Designing an antibody Fv against a LuxR-type helix-turn-helix protein

Target, an HTH LuxR-type domain-containing protein from unclassified Acidobacteriota (possibly one domain of it): MERNQPGALNLESVTRKFRLTKRETETVKLLLQDLSTKQIASRMDISPNTAKAFLRSVMIKVGAENRTGIIARLLQASKAMNGEGLL

Starting Fv: VH: QVQLVQSGAEVKKPGSSVKVSCKASGGTIEYDFLGWVRQAPGQGLEWVGSVVAKNGIANYARKFQGRVTITADKSSNIAYMELTSLRFEDTAVYYCARINVDGDEPSTKSDDGFNLVWGQGTTVTVSS VL: QSALTQPPSASGSPGQSVTISCTGTYNDIDDELDISWYQQHAGKVPKLMIFENKKRPSGVPDRFSGSKSGNTASLTVSGLQAEDEADYYCSSLDATDFVYVFGGGTKLTVL

Predicted starting complex, target first:
Amino acid sequence: MERNQPGALNLESVTRKFRLTKRETETVKLLLQDLSTKQIASRMDISPNTAKAFLRSVMIKVGAENRTGIIARLLQASKAMNGEGLL
Amino acid sequence: QVQLVQSGAEVKKPGSSVKVSCKASGGTIEYDFLGWVRQAPGQGLEWVGSVVAKNGIANYARKFQGRVTITADKSSNIAYMELTSLRFEDTAVYYCARINVDGDEPSTKSDDGFNLVWGQGTTVTVSS
Amino acid sequence: QSALTQPPSASGSPGQSVTISCTGTYNDIDDELDISWYQQHAGKVPKLMIFENKKRPSGVPDRFSGSKSGNTASLTVSGLQAEDEADYYCSSLDATDFVYVFGGGTKLTVL
């Protein structure tokens, strides 16, 4: 059983919990790699404005007020799931 | 393939209110941004406002502040726009729109980015 | 919030090219023009033709093209056909509040 560690986030379960779209999930994956909004946009072949909109959408869905808050909320949710969903 | 189906045409008197509904099918609206755009006869498209269905937070164009209320009932998958103190210039087609973000929703690869998926429109006529 | 300015009308003969402009106002140093174009025939729902200044959704003919230079986005319709006669709106998303801003629209007449 893999211990819960930074970067061991179960993204599939967390994205289902918050009902992230495919592109929102991709945005989160890149955010977790510490990419800037412009780098996220470049990787996803979208405008920086569209990347900001995806990040804002994710913030609303997970209940975060900024980019750092997104990561914290995802880790909190993953931790709660590990305590409840290990079975 | 989310589809948006709006309520039928309304004829209203000045000073009254109208409430237009927009039912989504083919998917939940719980986490969606639901917006309203209107178009008066012979005129352009005009953003009215939007709501996030999950938490009920709404934003309205300044022109409509104080007269419009936009809500969503995520359990029934219906969004609403209510416009009060109707005037003759409020005669328009009112479109609901889902702010589409490419993902697992029905869209093509070339539809990346934030764009609008439109309902069929609801004609509101304000006449005495 | 940004305003989008379009010419009220444009015209061309069949087979010609027509360009419709959409100019945004400057808001701040991080503001980047990111324009969608919608086509609307009379009595119909608007149809997305271009997004992110130049990207074309599936099913939109490649004679519709978009470009951007500075604060001006352009929609070019080449090989003009009668069915291209419609109203064209540019729009942008204000990502701060998820509010769309529309230009005033351009009536394209095919002569």
């Amino acid at each position: 059983m893999e211990r819960n560690q930074p970067g061991a986030l179960n993204l599939e379960s967390v994205t289902r919990k918050f009902r992230l779209t495919k592109r929102e999930t991709e945005t989160v994956k890149l955010l977790l790699q510490d990419l800037s909004t412009k780098q996220i946009a470049s990787r996803m072949d979208i405008s920086p404005n569209t990347a900001k909109a995806f990040l804002r959408s994710v913030m609303i869905k997970v209940g975060a007020e900024n980019r750092t808050g997104i990561i914290a909320r995802l880790l909190q949710a993953s931790k709660a799931m590990n305590g409840e969903g290990l079975l | 393939q989310v589809q948006l189906v709006q309520s039928g045409a309304e004829v209203k008197k000045p000073g009254s209110s109208v409430k237009v509904s927009c039912k989504a099918s083919g998917g939940t609206i719980e986490y969606d941004f639901l917006g309203w755009v209107r178009q008066a006869p012979g005129q352009g498209l005009e953003w009215v406002g939007s709501v996030v269905a999950k938490n009920g937070i709404a934003n309205y164009a300044r022109k409509f502040q104080g007269r419009v209320t936009i809500t969503a009932d995520k359990s029934s998958n219906i969004a609403y726009m209510e416009l009060t103190s109707l005037r003759f210039e409020d005669t328009a087609v009112y479109y609901c729109a889902r702010i589409n973000v490419d993902g697992d929703e029905p869209s093509t690869k070339s539809d990346d980015g934030f764009n609008l998926v439109w309902g069929q429109g609801t004609t509101v006529t304000v006449s005495s | 919030q940004s305003a989008l300015t379009q010419p009220p009308s444009a015209s061309g003969s069949p087979g010609q090219s027509v360009t419709i402009s959409c100019t945004g106002t400057y808001n701040d140093i991080d503001d980047e023009l990111d324009i969608s174009w919608y086509q609307q025939h009379a009595g119909k729902v608007p149809k997305l033709m271009i997004f992110e200044n130049k990207k074309r959704p599936s099913g939109v003919p490649d004679r519709f093209s978009g470009s951007k230079s500075g604060n001006t986005a352009s929609l070019t319709v080449s090989g003009l056909q009668a069915e291209d006669e419609a109203d064209y709106y540019c729009s942008s998303l204000d990502a701060t509040d998820f509010v769309y801003v529309f230009g005033g629209g351009t009536k394209l007449t095919v002569l």

The site combines helical residues, including Thr50, Ala53, Phe54, Arg56 and Ile60, with loops bearing Arg19, Thr21, Ile46 and Ser47. Antibody residues are marked VH or VL and numbered sequentially along each chain; unmarked residues are the target's. All structures and binding effects here are computed, not measured. Each candidate is compared with the parent sequence, the best design up to that point.

What does VH Y31F do?

Prediction: It scores level with the parent sequence. Without its hydroxyl, the CDR-H1 ring still lies against Arg19 and Lys61, suggesting that the ring supplies the contact.

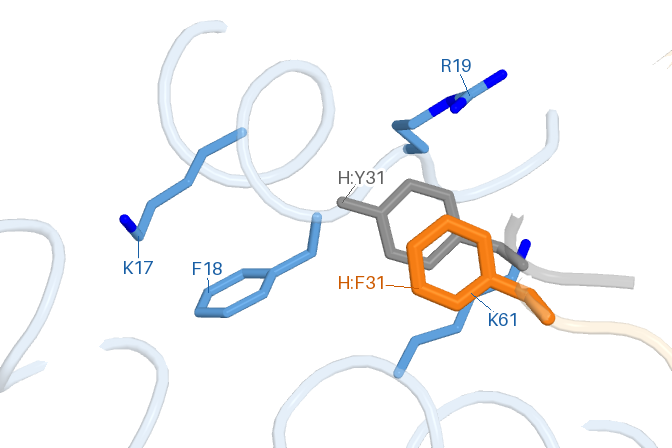
VH Y31F near Arg19 and Lys61, with the old side chain gray, the new one orange and target residues blue. These views use one predicted model apiece and draw its polar contacts as dashes; some don't hold up in repeat predictions, and the text doesn't count them.

How do VH E30T, VH D112S and VL D34R fare together?

Prediction: The candidate underperforms in silico, with no reliable pose. In the parent, VH Glu30 has no steady contact, VH Asp112 forms a salt bridge with Arg23, and VL Asp34 hydrogen-bonds to Ser47 and Thr50. Losing either aspartate could be responsible.

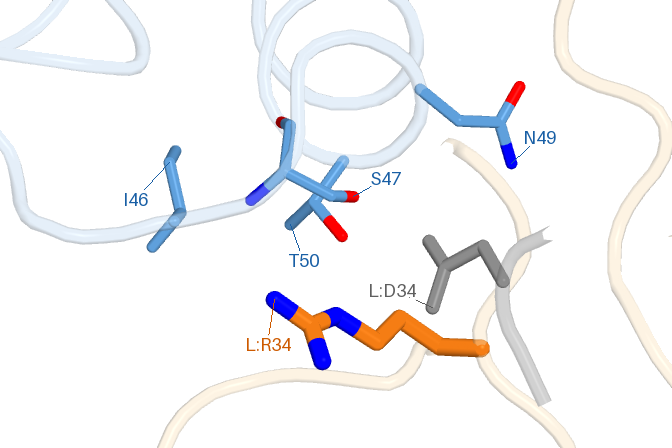
VL D34R near Ser47, Asn49 and Thr50.

What about VH D112H, VL L93V and VL A95D?

Prediction: This set is expected to hurt, and its placement is uncertain. It removes the acidic partner of Arg23, alters VL Leu93, whose backbone bonds to Asn49, and puts a charge where VL Ala95 nestles against Lys52 and Ala53. These effects cannot be separated.

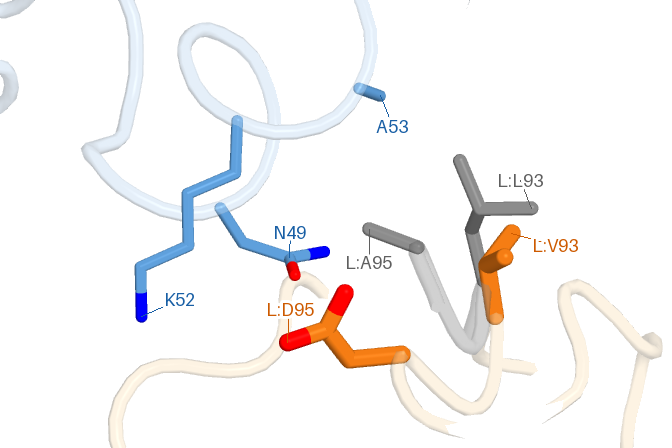
VL A95D and L93V, overlaid on the parent's pose, near Asn49, Lys52 and Ala53.

Does VL T96E change anything?

Prediction: The score hardly moves. The CDR-L3 threonine grazes Arg56, and glutamate only brushes Lys52 and Arg56. Their charges are complementary, but no salt bridge forms.

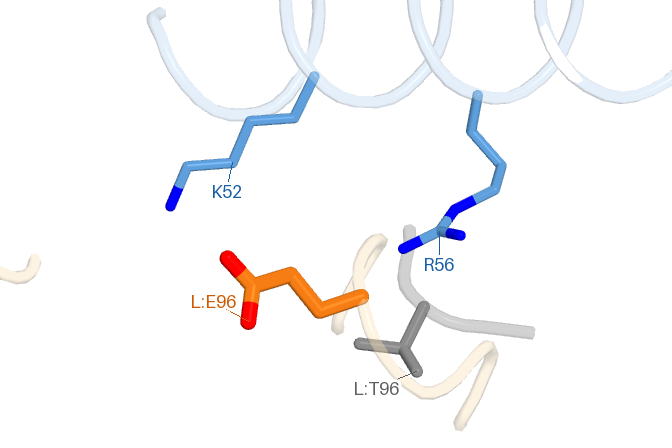
VL T96E near Lys52 and Arg56.

What follows from VH V101I, VH D102G and VL T96D?

Prediction: The candidate outperforms in silico and becomes the parent sequence. In CDR-H3, the larger VH Ile101 presses against Ala53 and Phe54, where valine made only glancing contact. VH Gly102 gives up the aspartate's contacts with Thr21 and Arg23, while VL Asp96 gains a backbone-mediated hydrogen bond with Arg56. Better hydrophobic packing may contribute, but no mutation is isolated.

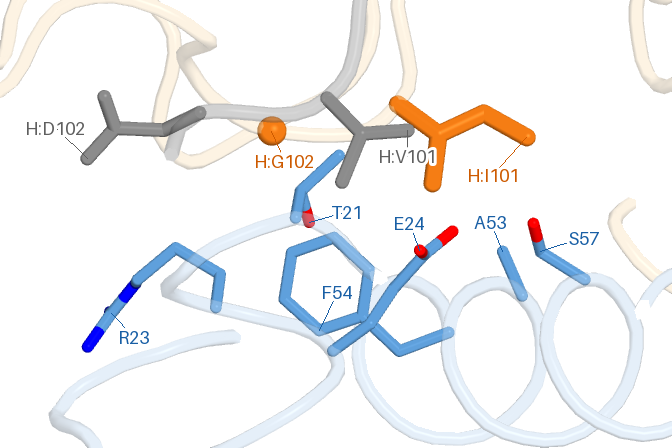
VH V101I and D102G near Thr21, Arg23, Ala53 and Phe54.

What is the effect of VH G113Y?

Prediction: It is predicted to bind more tightly and is carried forward. Glycine scarcely reaches Thr50, whereas tyrosine covers Thr50 and Phe54, probably filling vacant space with its ring. The backbone of VH Gly102 now bonds to Thr21. The gain comes even though VH Asp112 loses its salt bridge and VL Lys55 approaches the like-charged Arg23.

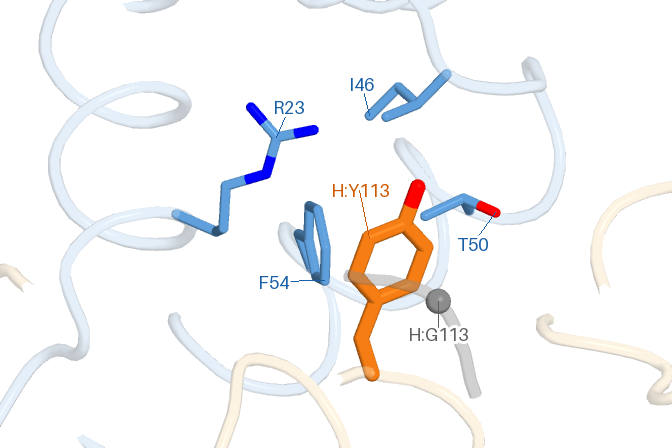
VH G113Y near Ile46, Thr50 and Phe54, with the earlier binder overlaid on the new pose.

How does VH Y31F do alongside VH L34I and VH D112A?

Prediction: The trio scores above the parent sequence and is kept. VH Phe31 adds Phe18 to its contacts, while VH positions 34 and 112 have no steady contact before or after. Elsewhere, VH Ile101 reaches Glu24, VH Tyr113 reaches Ile46, VH Phe114 regains Phe54, and VL Lys55 leaves Arg23. Since VH Y31F alone was neutral earlier, the gain may reflect a wider settling of the loops.

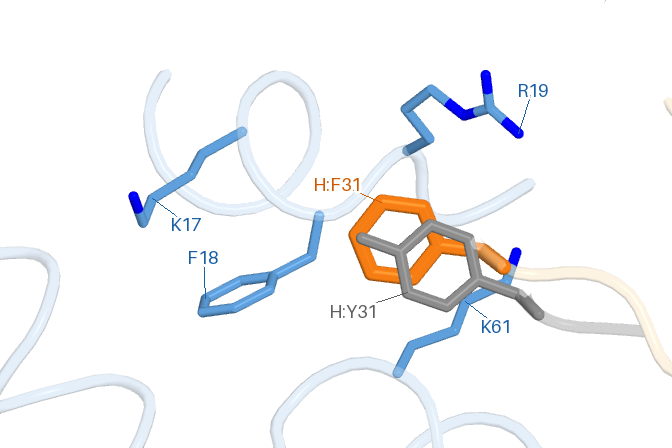
VH Y31F near Phe18, Arg19 and Lys61.

Does the charge reversal VH K109D matter?

Prediction: No appreciable change is expected. Neither side chain at this CDR-H3 position steadily touches the target, so the charge probably has no partner.

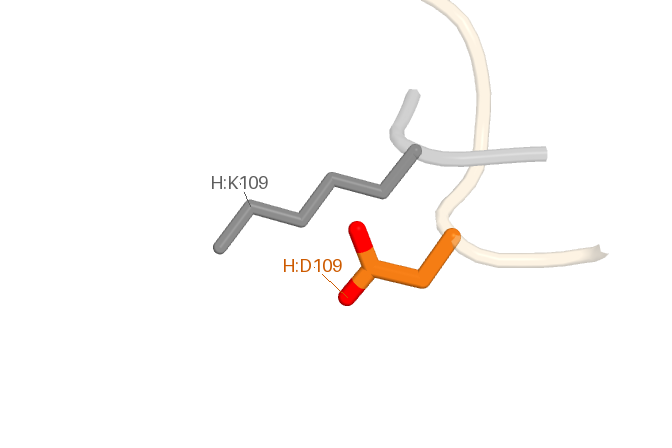
VH K109D, with no target residue close enough to draw.

What comes of VH N55L, VH F114L and VL L93F?

Prediction: The candidate ties with the parent sequence. VH Leu55 gains contact with Ile60 and VL Phe93 with Ala53, but the smaller VH Leu114 loses Ala53 and Phe54, keeping Thr50. These packing changes may cancel.

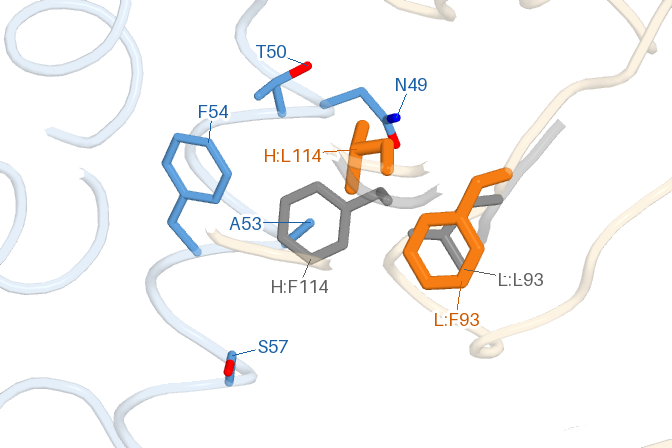
VH F114L and VL L93F near Asn49, Thr50, Ala53 and Phe54.

And VH V52T, VH G103S and VH F114L?

Prediction: The result is about even. VH Thr52 rests on Ile60 as valine did, and VH Ser103 loses glycine's faint touch on Thr21. VH Leu114 keeps Thr50 and Ala53 but misses Phe54, so a smaller hydrophobic group seems tolerable here.

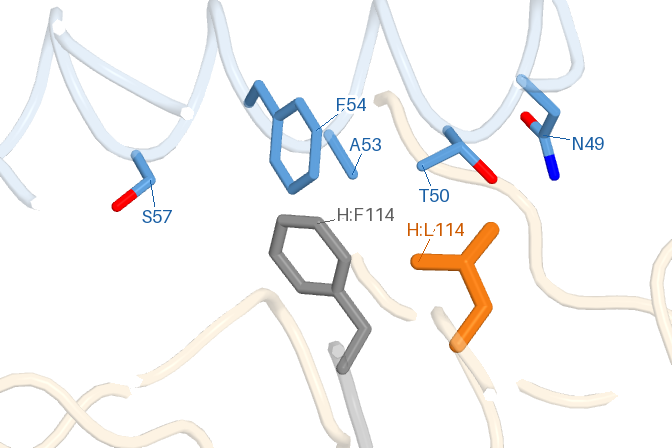
VH F114L near Thr50, Ala53 and Phe54.

How do VH G102H, VH D104F and VL A95Y perform?

Prediction: They score far below the parent sequence, with no dependable pose. Rings replace VH Gly102 and VH Asp104 beside Thr21, and VL Ala95 against Lys52 and Ala53. Crowding is plausible, though its source is unresolved.

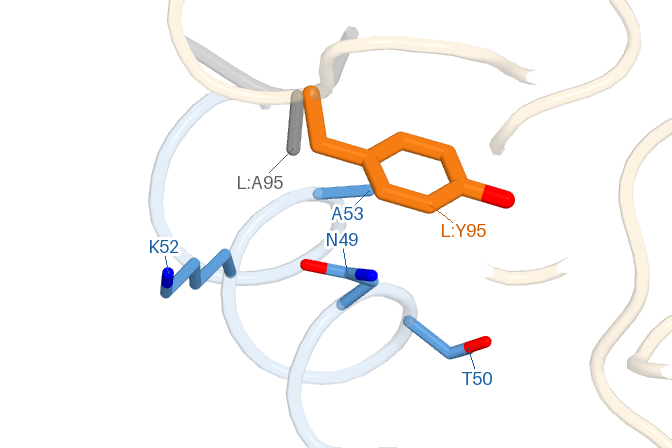
VL A95Y near Asn49, Lys52 and Ala53.

What happens with VL D34L?

Prediction: It is predicted to bind much more weakly, and no convincing pose emerges. The CDR-L1 aspartate hydrogen-bonds to Ser47 and Thr50 and lies against Asn49. Leucine is similar in size but cannot accept hydrogen bonds, which suggests that this polar patch needs a polar partner.

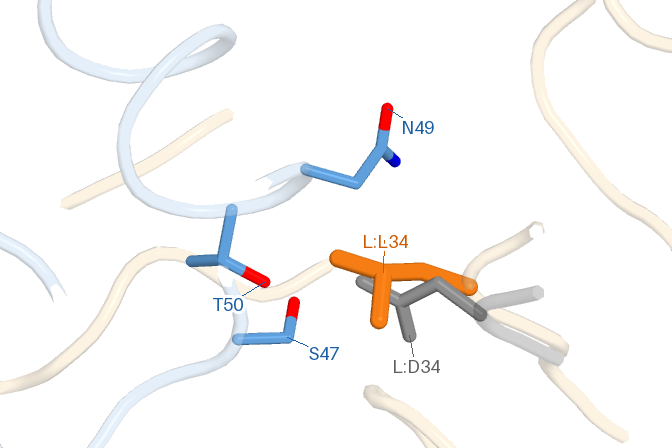
VL D34L, overlaid on the parent's pose, near Ser47, Asn49 and Thr50.

What do VH V52T and VL L33S do as a pair?

Prediction: They are expected to help, and this candidate becomes the parent sequence. VH Thr52 only skims Ile60, which valine packed against, and VL position 33 stays off the target. Nearby, VH Lys54 gains contact with Lys61, while VL Asp34 loses its packing on Asn49. The contacts do not clearly explain the gain.

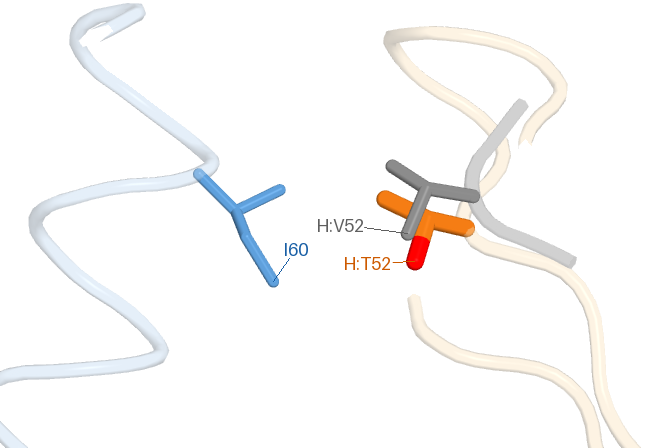
VH V52T near Ile60.

What about VH G102W with VL E52L?

Prediction: The pair underperforms by a wide margin in silico. VH Trp102 leans on Thr21 without glycine's backbone hydrogen bond, and VH Ile101 loses Thr21 and Glu24. In CDR-L2, VL Leu52 gives up glutamate's hydrogen bonds to Thr50 and the Ser47 backbone, along with its packing on Ile46. Either mutation could be costly.

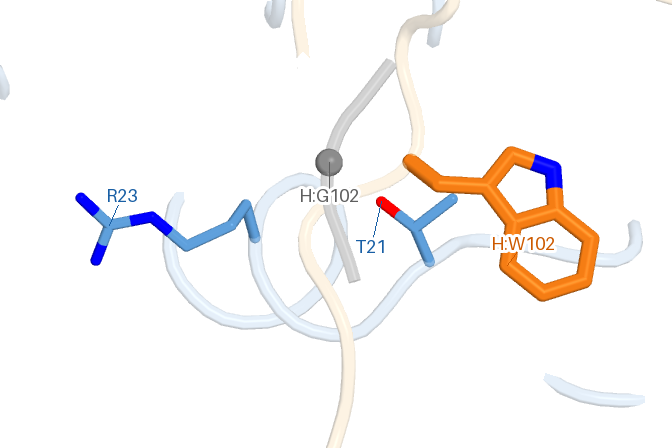
VH G102W near Thr21 and Arg23.

Does VL K54S make a difference?

Prediction: It scores essentially the same. Neither lysine nor serine at this CDR-L2 position holds a target contact, and the interface is unchanged.

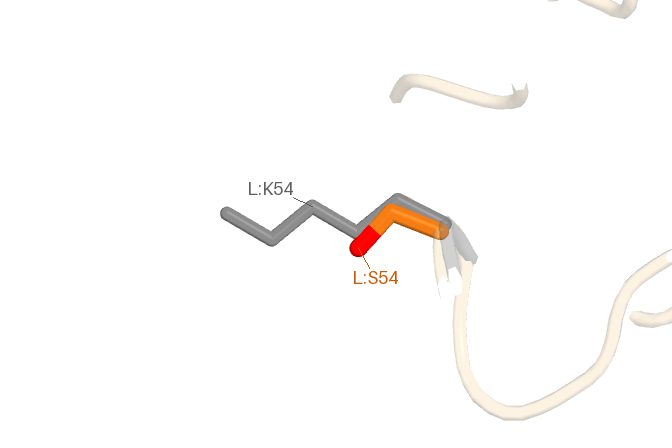
VL K54S, with no target residue within drawing range.

How do VH K109D, VL L93F and VL V99L fare?

Prediction: Weaker binding is predicted. VH position 109 and VL position 99 stay off the target, and VL position 93 only grazes Asn49 with either side chain. The cost may be indirect: VH Ile101 trades Thr21 and Glu24 for Ala53, and VH Lys54 shifts from Lys61 to Ile60.

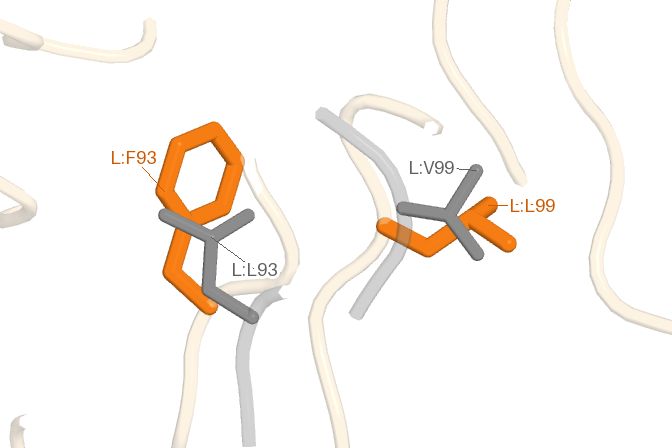
VL L93F and V99L, with no target residue near enough to show.

What results from VH G102H, VL D34N and VL E52Y?

Prediction: The candidate scores far below the parent sequence and has no trustworthy pose. It enlarges the glycine beside Thr21 and replaces the carboxylates that bond to Ser47 and Thr50. Asparagine can still hydrogen-bond, but this combination cannot show whether it would suffice alone.

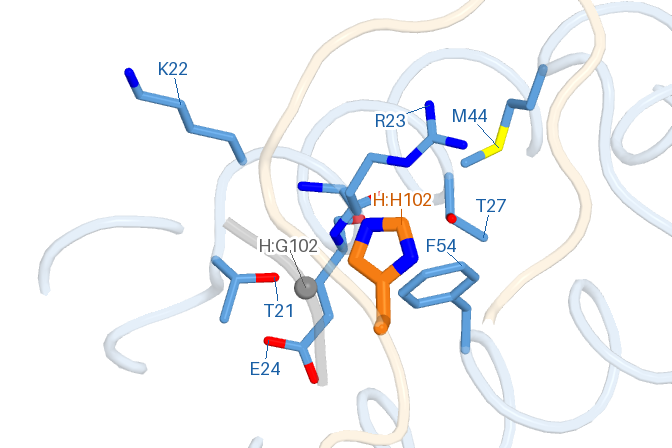
VH G102H, overlaid on the parent's pose, near Thr21, Arg23 and Glu24.

The best design carries VH Y31F, L34I, V52T, V101I, D102G, D112A and G113Y, with VL L33S and T96D. It scores far above the starting Fv, and its predicted interface is moderately confident.

Final Fv: VH: QVQLVQSGAEVKKPGSSVKVSCKASGGTIEFDFIGWVRQAPGQGLEWVGSVTAKNGIANYARKFQGRVTITADKSSNIAYMELTSLRFEDTAVYYCARINIGGDEPSTKSDAYFNLVWGQGTTVTVSS VL: QSALTQPPSASGSPGQSVTISCTGTYNDIDDESDISWYQQHAGKVPKLMIFENKKRPSGVPDRFSGSKSGNTASLTVSGLQAEDEADYYCSSLDADDFVYVFGGGTKLTVL

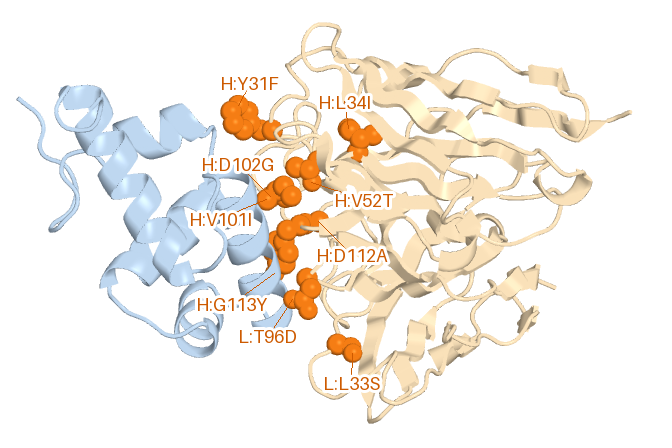
The final complex, with the target pale blue, the binder pale orange and side chains that differ from the start as orange spheres.

The predictions favor hydrophobic cover over Ile46, Thr50, Ala53 and Phe54, supplied by VH Ile101, Tyr113 and Phe114. Tyrosine at VH 113 is the clearest individual gain, while leucine appears tolerable at VH 114. Aromatic rings at VH 31 and VH 33 extend the interface to Phe18, Arg19, Ser57, Ile60 and Lys61, and VL Phe98 lies over Ala53, Arg56 and Ser57.

They also favor hydrogen-bond acceptors facing Ser47 and Thr50: aspartate at VL 34, which has the most direct support, and glutamate at VL 52. Backbone-mediated bonds link VH Gly102 to Thr21, VL Asp96 to Arg56 and VL Lys55 to Asp45. The starting salt bridge to Arg23 appears dispensable once VH Tyr113 is present.

The predictions argue against replacing the VL 34 and VL 52 carboxylates with hydrophobic groups, against rings at VH 102, and against a large or charged residue at VL 95. Apart from VL D34L, these warnings rest on combined mutations and are less certain. Changing charge away from the interface, at VH 109 or VL 54, offers no predicted benefit.